Fitting a nanobody to an S4 domain protein

How does a binder cover a surface where nonpolar side chains, exposed backbone and acidic groups lie close together? It must shield the first from water while finding partners for any polar atoms it buries. That is the problem at this site on an RNA-binding S4 domain-containing protein from Actinomycetes.

The target sequence: MTAPAEADSAPVRIDVWVWAVRLVKTRTLAGEACKAGHVKLNGQAVKPSQTVVPGDRVRVWVEHREHDVEVVRTIRKRVGAAVAATCYIDHSPPPPPKEILLSMPRRDRGTGRPTKKERREIDRLQGRR

The starting nanobody, numbered sequentially along its chain: EVQLVESGGGVVQPGGSLRLSCAASGSISSNFHMAWYRQAPGKQRELVALITSSGRIHSADSVKGRFTISRVNAKDTVYLQMNSLRPEDTALYYCYMRDLSSRPQPTYWGQGTLVTVSS

Every structure here is predicted, and every effect comes from a computed assessment of the interface, not a measurement.

Initially, the nanobody's CDR1 loop meets target Gly55, CDR2 reaches target Glu70, and CDR3 runs along target residues between Leu41 and Asp56. Each candidate mutates the best nanobody so far, the incumbent, and is compared with it.

Q: What happens in CDR3 on changing arginine 98 to leucine and proline 104 to glycine?

A: Predicted affinity decreases. Arg98 forms a salt bridge with target Asp56 and a hydrogen bond to the backbone of target Thr51, while Pro104 bonds through its backbone to target Gln50. The candidate has no reliable pose, so lost charge pairing and a looser loop are only possible explanations.

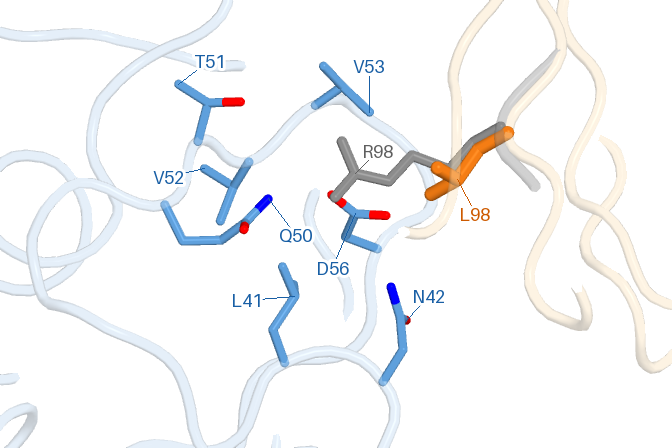
Arginine 98 to leucine is overlaid on the earlier pose near target Thr51 and Asp56, with the old side chain gray, the new orange and the target blue. In every panel, a dashed line is a polar contact in that particular model; the text goes by what most predictions agree on, which may be fewer bonds.

Q: What about arginine 56 to tyrosine in CDR2, with arginine 98 to phenylalanine?

A: The pair underperforms in silico, and its placement is uncertain. The arginines pair with target Glu70 and Asp56 respectively, and neither aromatic replacement supplies a positive charge.

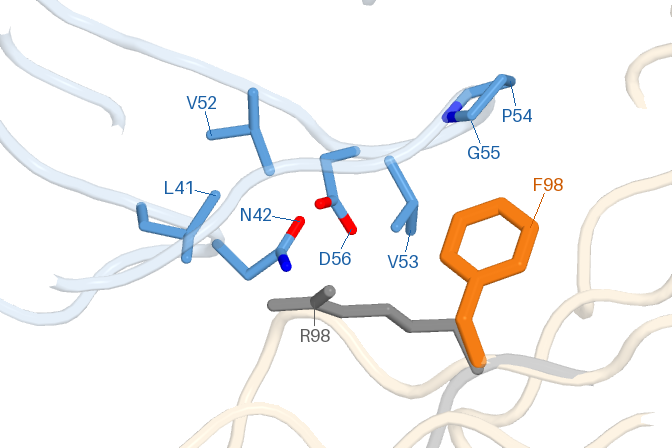
Arginine 98 to phenylalanine is overlaid near target Val53 and Asp56.

Q: Suppose we change histidine 58 to phenylalanine in CDR2 and arginine 103 to glycine in CDR3?

A: This is predicted to be neutral, and the incumbent stays. His58 hydrogen-bonds to target Glu70, whereas Phe58 simply rests against target Gly55 and Glu70. Gly103 only grazes target Gln44, where the arginine packs.

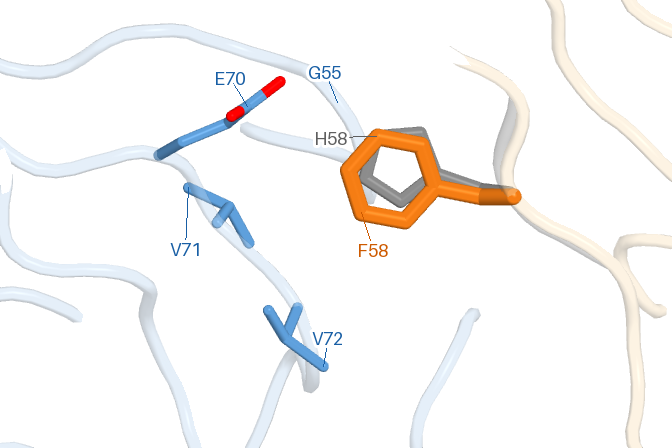
Histidine 58 to phenylalanine appears beside target Gly55 and Glu70.

Q: How does arginine 98 to phenylalanine fare alongside leucine 100 to asparagine?

A: Together these CDR3 mutations are predicted to diminish binding. They remove the charge facing target Asp56 and the leucine lying against target Asn42. No dependable pose shows what replaces those contacts.

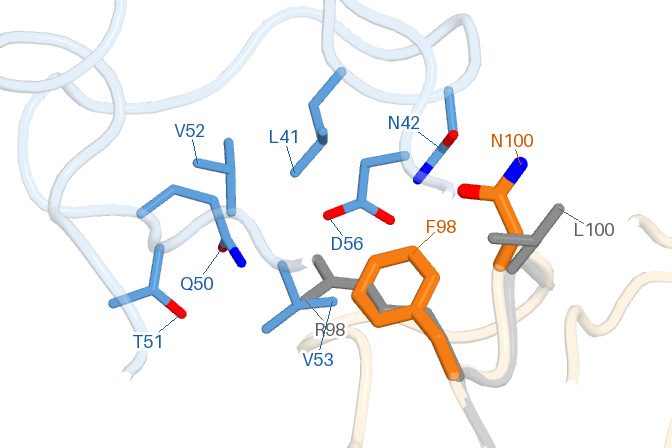
Arginine 98 to phenylalanine and leucine 100 to asparagine are overlaid near target Asn42 and Asp56.

Q: And arginine 56 to tyrosine alone?

A: It is predicted to be deleterious. The new contacts are unresolved, but losing the salt bridge to target Glu70 is a plausible cause.

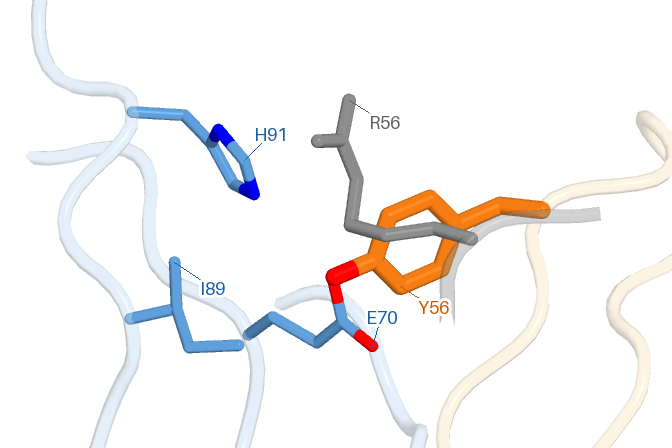
Arginine 56 to tyrosine is shown with target Glu70 and Ile89.

Q: What follows from leucine 50 to alanine in CDR2?

A: The candidate underperforms in silico and cannot be placed securely. Leu50 covers target Pro54 and Gly55, which a methyl group is probably too short to do.

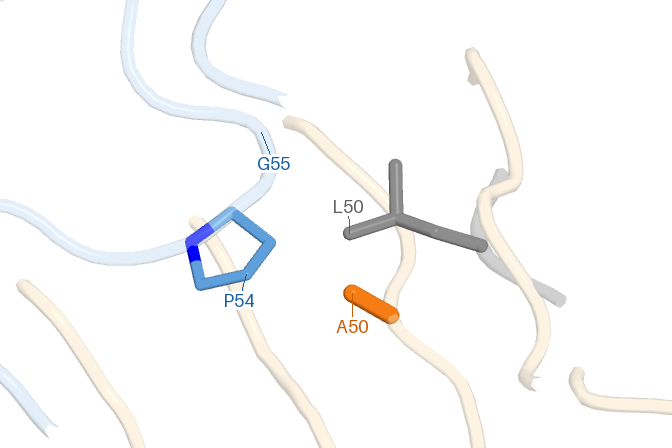
Leucine 50 to alanine is shown with target Pro54 and Gly55.

Q: What if we introduce charges, with leucine 50 to glutamate and leucine 100 to arginine?

A: Predicted affinity falls. Leu50 contacts target Pro54 and Gly55, and Leu100 contacts target Asn42. Burying a carboxylate against proline could be costly, but the pose is uncertain and neither mutation is isolated.

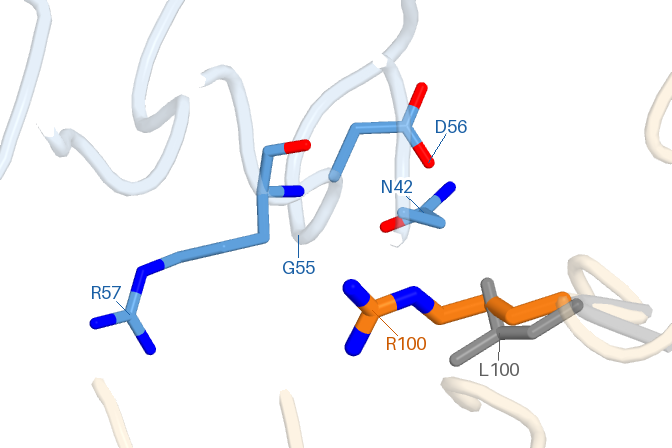
Leucine 100 to arginine is overlaid near target Asn42 and Asp56.

Q: How about histidine 33 to glutamine in CDR1?

A: This mutation is predicted to diminish binding. His33 lies against target Gly55 and hydrogen-bonds to its backbone. Glutamine can also donate such bonds, so the ring's shape may matter, though there is no trustworthy pose to check.

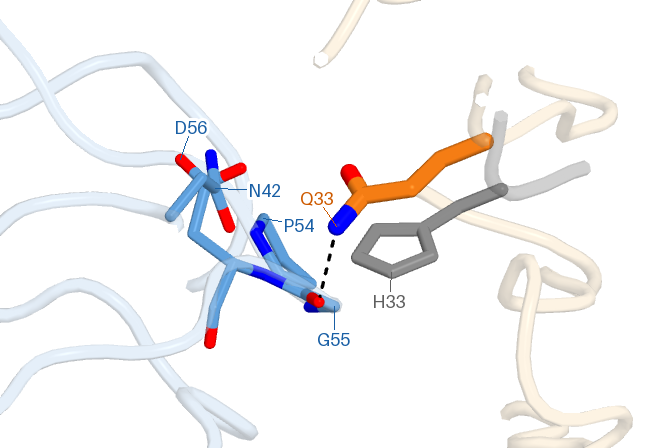
Histidine 33 to glutamine appears near target Gly55 and Asp56.

Q: What does histidine 58 to phenylalanine do by itself?

A: Predicted affinity increases greatly, and this candidate becomes the incumbent. The ring trades contacts with target Glu70 and Ile89 for target Pro54, Gly55 and Val72, a largely nonpolar patch that plausibly suits phenylalanine. Binder Tyr96 also gains contact with target Pro11. Apparently Gly103 cancels this benefit in the earlier pairing.

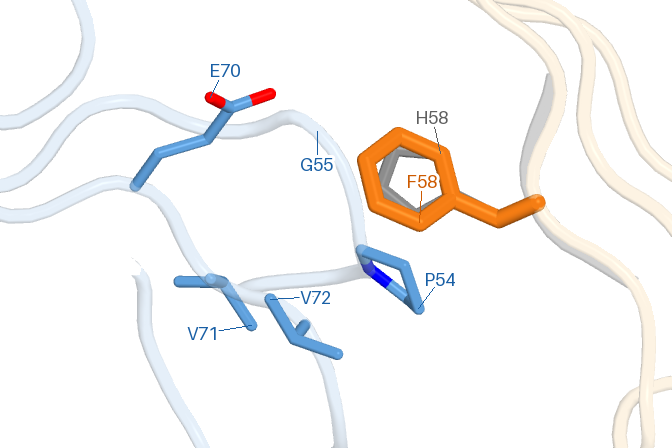
Histidine 58 to phenylalanine is shown with target Pro54, Gly55 and Val72.

Q: From here, what of leucine 50 to isoleucine with leucine 100 to phenylalanine?

A: The combination is predicted to be strongly deleterious. In the incumbent, Leu50 covers target Val53 and Pro54, and the Leu100 backbone bonds to target Gln44. Both replacements remain nonpolar, and without a credible pose the contacts do not explain the drop.

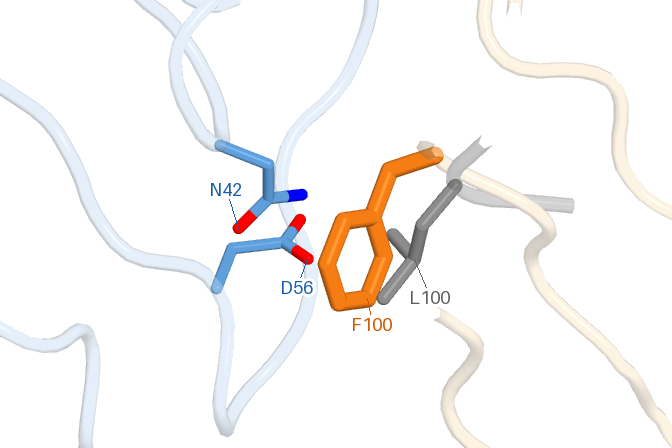
Leucine 100 to phenylalanine appears near target Asn42 and Asp56.

Q: Where do arginine 56 to serine and phenylalanine 58 to isoleucine lead?

A: Predicted affinity decreases. Ser56 loses the salt bridge to target Glu70 and finds no lasting partner, while Ile58 merely brushes the patch that phenylalanine covers. Renewed contact between binder His33 and target Gly55 seems insufficient to compensate.

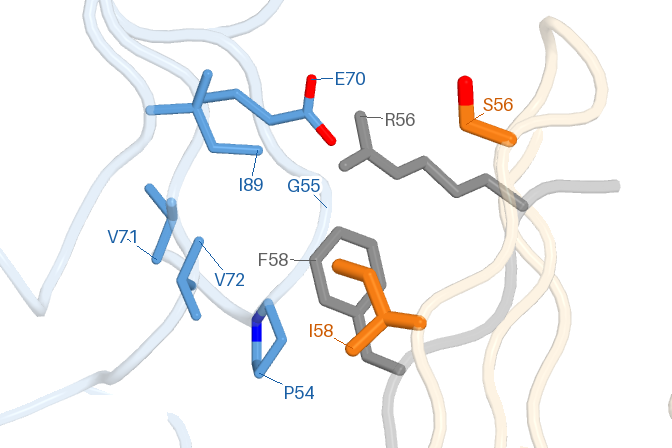
Arginine 56 to serine and phenylalanine 58 to isoleucine are shown with target Pro54, Glu70 and Val72.

Q: Suppose we return phenylalanine 58 to histidine and change arginine 103 to proline?

A: Predicted affinity is about unchanged, so the incumbent keeps Phe58. His58 recovers its hydrogen bond to target Glu70, and Pro103 settles against target Gln44, which Arg103 now scarcely reaches. Proline may offset the loss of phenylalanine through packing or by stiffening the loop.

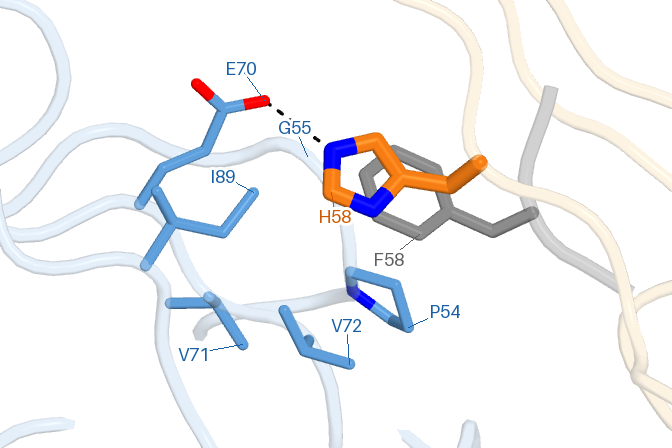
Phenylalanine 58 to histidine appears beside target Gly55 and Glu70.

Q: What comes of leucine 100 to phenylalanine with threonine 107 to aspartate, both in CDR3?

A: The pair is predicted to boost binding and is carried forward. Phe100 keeps the backbone bond to target Gln44 and adds packing against target Asn42. Asp107 hydrogen-bonds to target Thr51, which threonine hardly meets; a carboxylate is a good acceptor for a hydroxyl. Binder His33 and Ser102 also gain hydrogen bonds, and neither mutation can take sole credit.

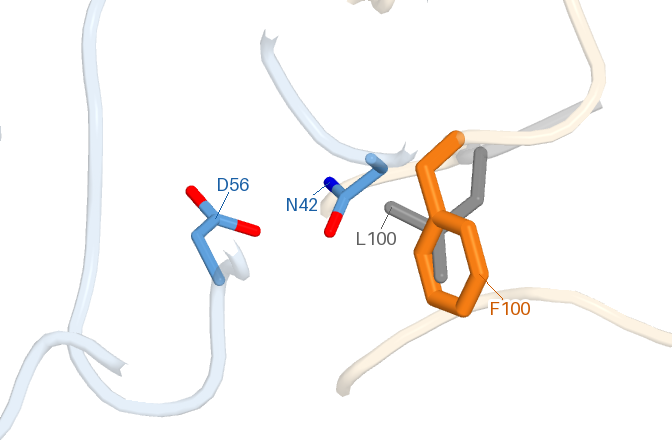
Leucine 100 to phenylalanine is shown with target Asn42 and Asp56.

Q: And arginine 56 to lysine with arginine 103 to serine?

A: This candidate outperforms the incumbent in silico and replaces it. Lys56 preserves the salt bridge to target Glu70, and Ser103 turns a marginal contact with target Gln44 into a hydrogen bond from its own backbone. That may contribute, although binder His33 loses its bond to target Gly55 and the mutations are not separated.

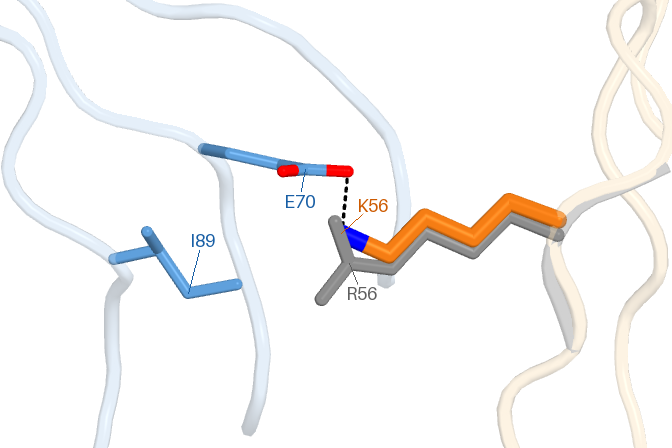
Arginine 56 to lysine appears beside target Glu70 and Ile89.

Q: How do leucine 50 to isoleucine and arginine 98 to lysine fare?

A: They are predicted to be neutral and are not kept. Ile50 still covers target Val53 and Pro54, and Lys98 still engages target Asp56 and the backbone of target Thr51. Conserved chemistry probably explains the tolerance. Ile50 and Phe100 coexist here, so their earlier setback seems to depend on the surrounding sequence.

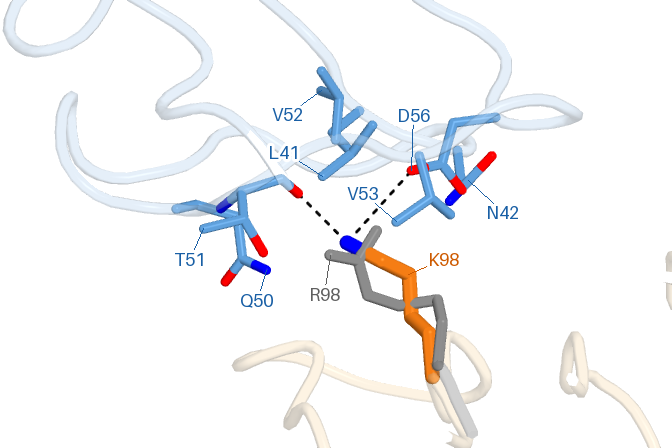
Arginine 98 to lysine is shown with target Thr51 and Asp56.

Q: What about histidine 33 to tyrosine, with threonine 52 to lysine in CDR2?

A: Predicted affinity decreases sharply. His33 sits against target Gly55 and hydrogen-bonds to target Asp56, while Thr52 just skims that glycine. Larger side chains may crowd this spot, but no reliable pose confirms it.

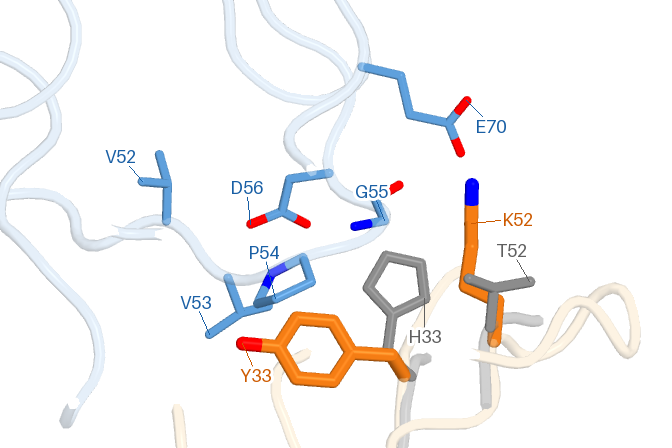
Histidine 33 to tyrosine and threonine 52 to lysine are overlaid near target Gly55 and Asp56.

Q: What does leucine 50 to phenylalanine do?

A: It underperforms in silico by a wide margin. Packing moves from target Val53 and Pro54 to target Pro54 and Gly55, and the nanobody shifts. Binder Lys56 loses its salt bridge to target Glu70, while binder Phe58 and Tyr37 leave target Pro54 and Pro11 respectively. The ring appears too bulky for the original arrangement.

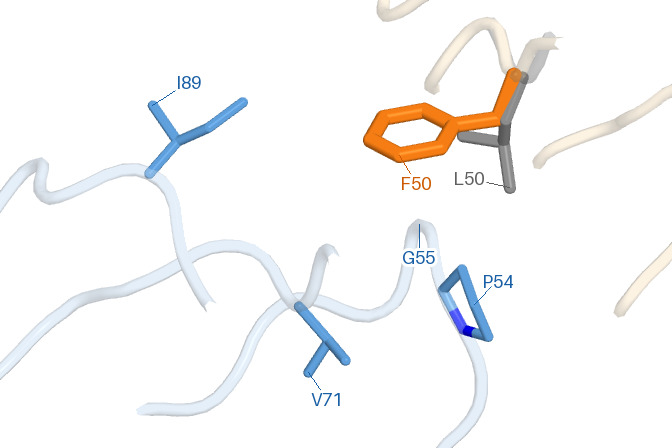
Leucine 50 to phenylalanine appears beside target Pro54 and Gly55.

The best design overall carries arginine 56 to lysine, histidine 58 to phenylalanine, leucine 100 to phenylalanine, arginine 103 to serine and threonine 107 to aspartate. It far outperforms the start in silico, with moderate confidence in its predicted interface.

Its sequence: EVQLVESGGGVVQPGGSLRLSCAASGSISSNFHMAWYRQAPGKQRELVALITSSGKIFSADSVKGRFTISRVNAKDTVYLQMNSLRPEDTALYYCYMRDFSSSPQPDYWGQGTLVTVSS

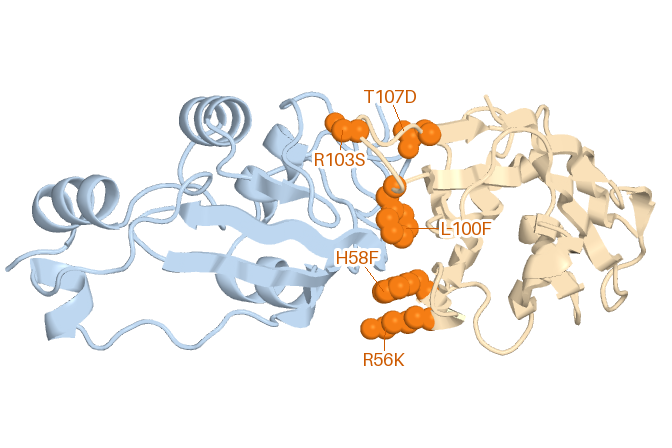
The final complex shows the target in pale blue, the binder in pale orange and the mutated side chains as orange spheres.

The predictions favor nonpolar cover over target Val53, Pro54, Gly55 and Val72, flanked by positive charges. On the binder, that means phenylalanine at 58, the only gain traced to a single mutation, a leucine-sized side chain at 50, and histidine at 33. Arginine or lysine at binder positions 56 and 98 pairs with target Glu70 and Asp56. In CDR3, Phe100, Ser103 and Asp107 meet target Asn42, Gln44 and Thr51, though each is favored only as part of a pair.

The predictions argue against shrinking binder position 50 to alanine or enlarging it to phenylalanine, adding bulk at 33 and 52 together, putting glycine at 103, and removing the positive charges that face the target's acids.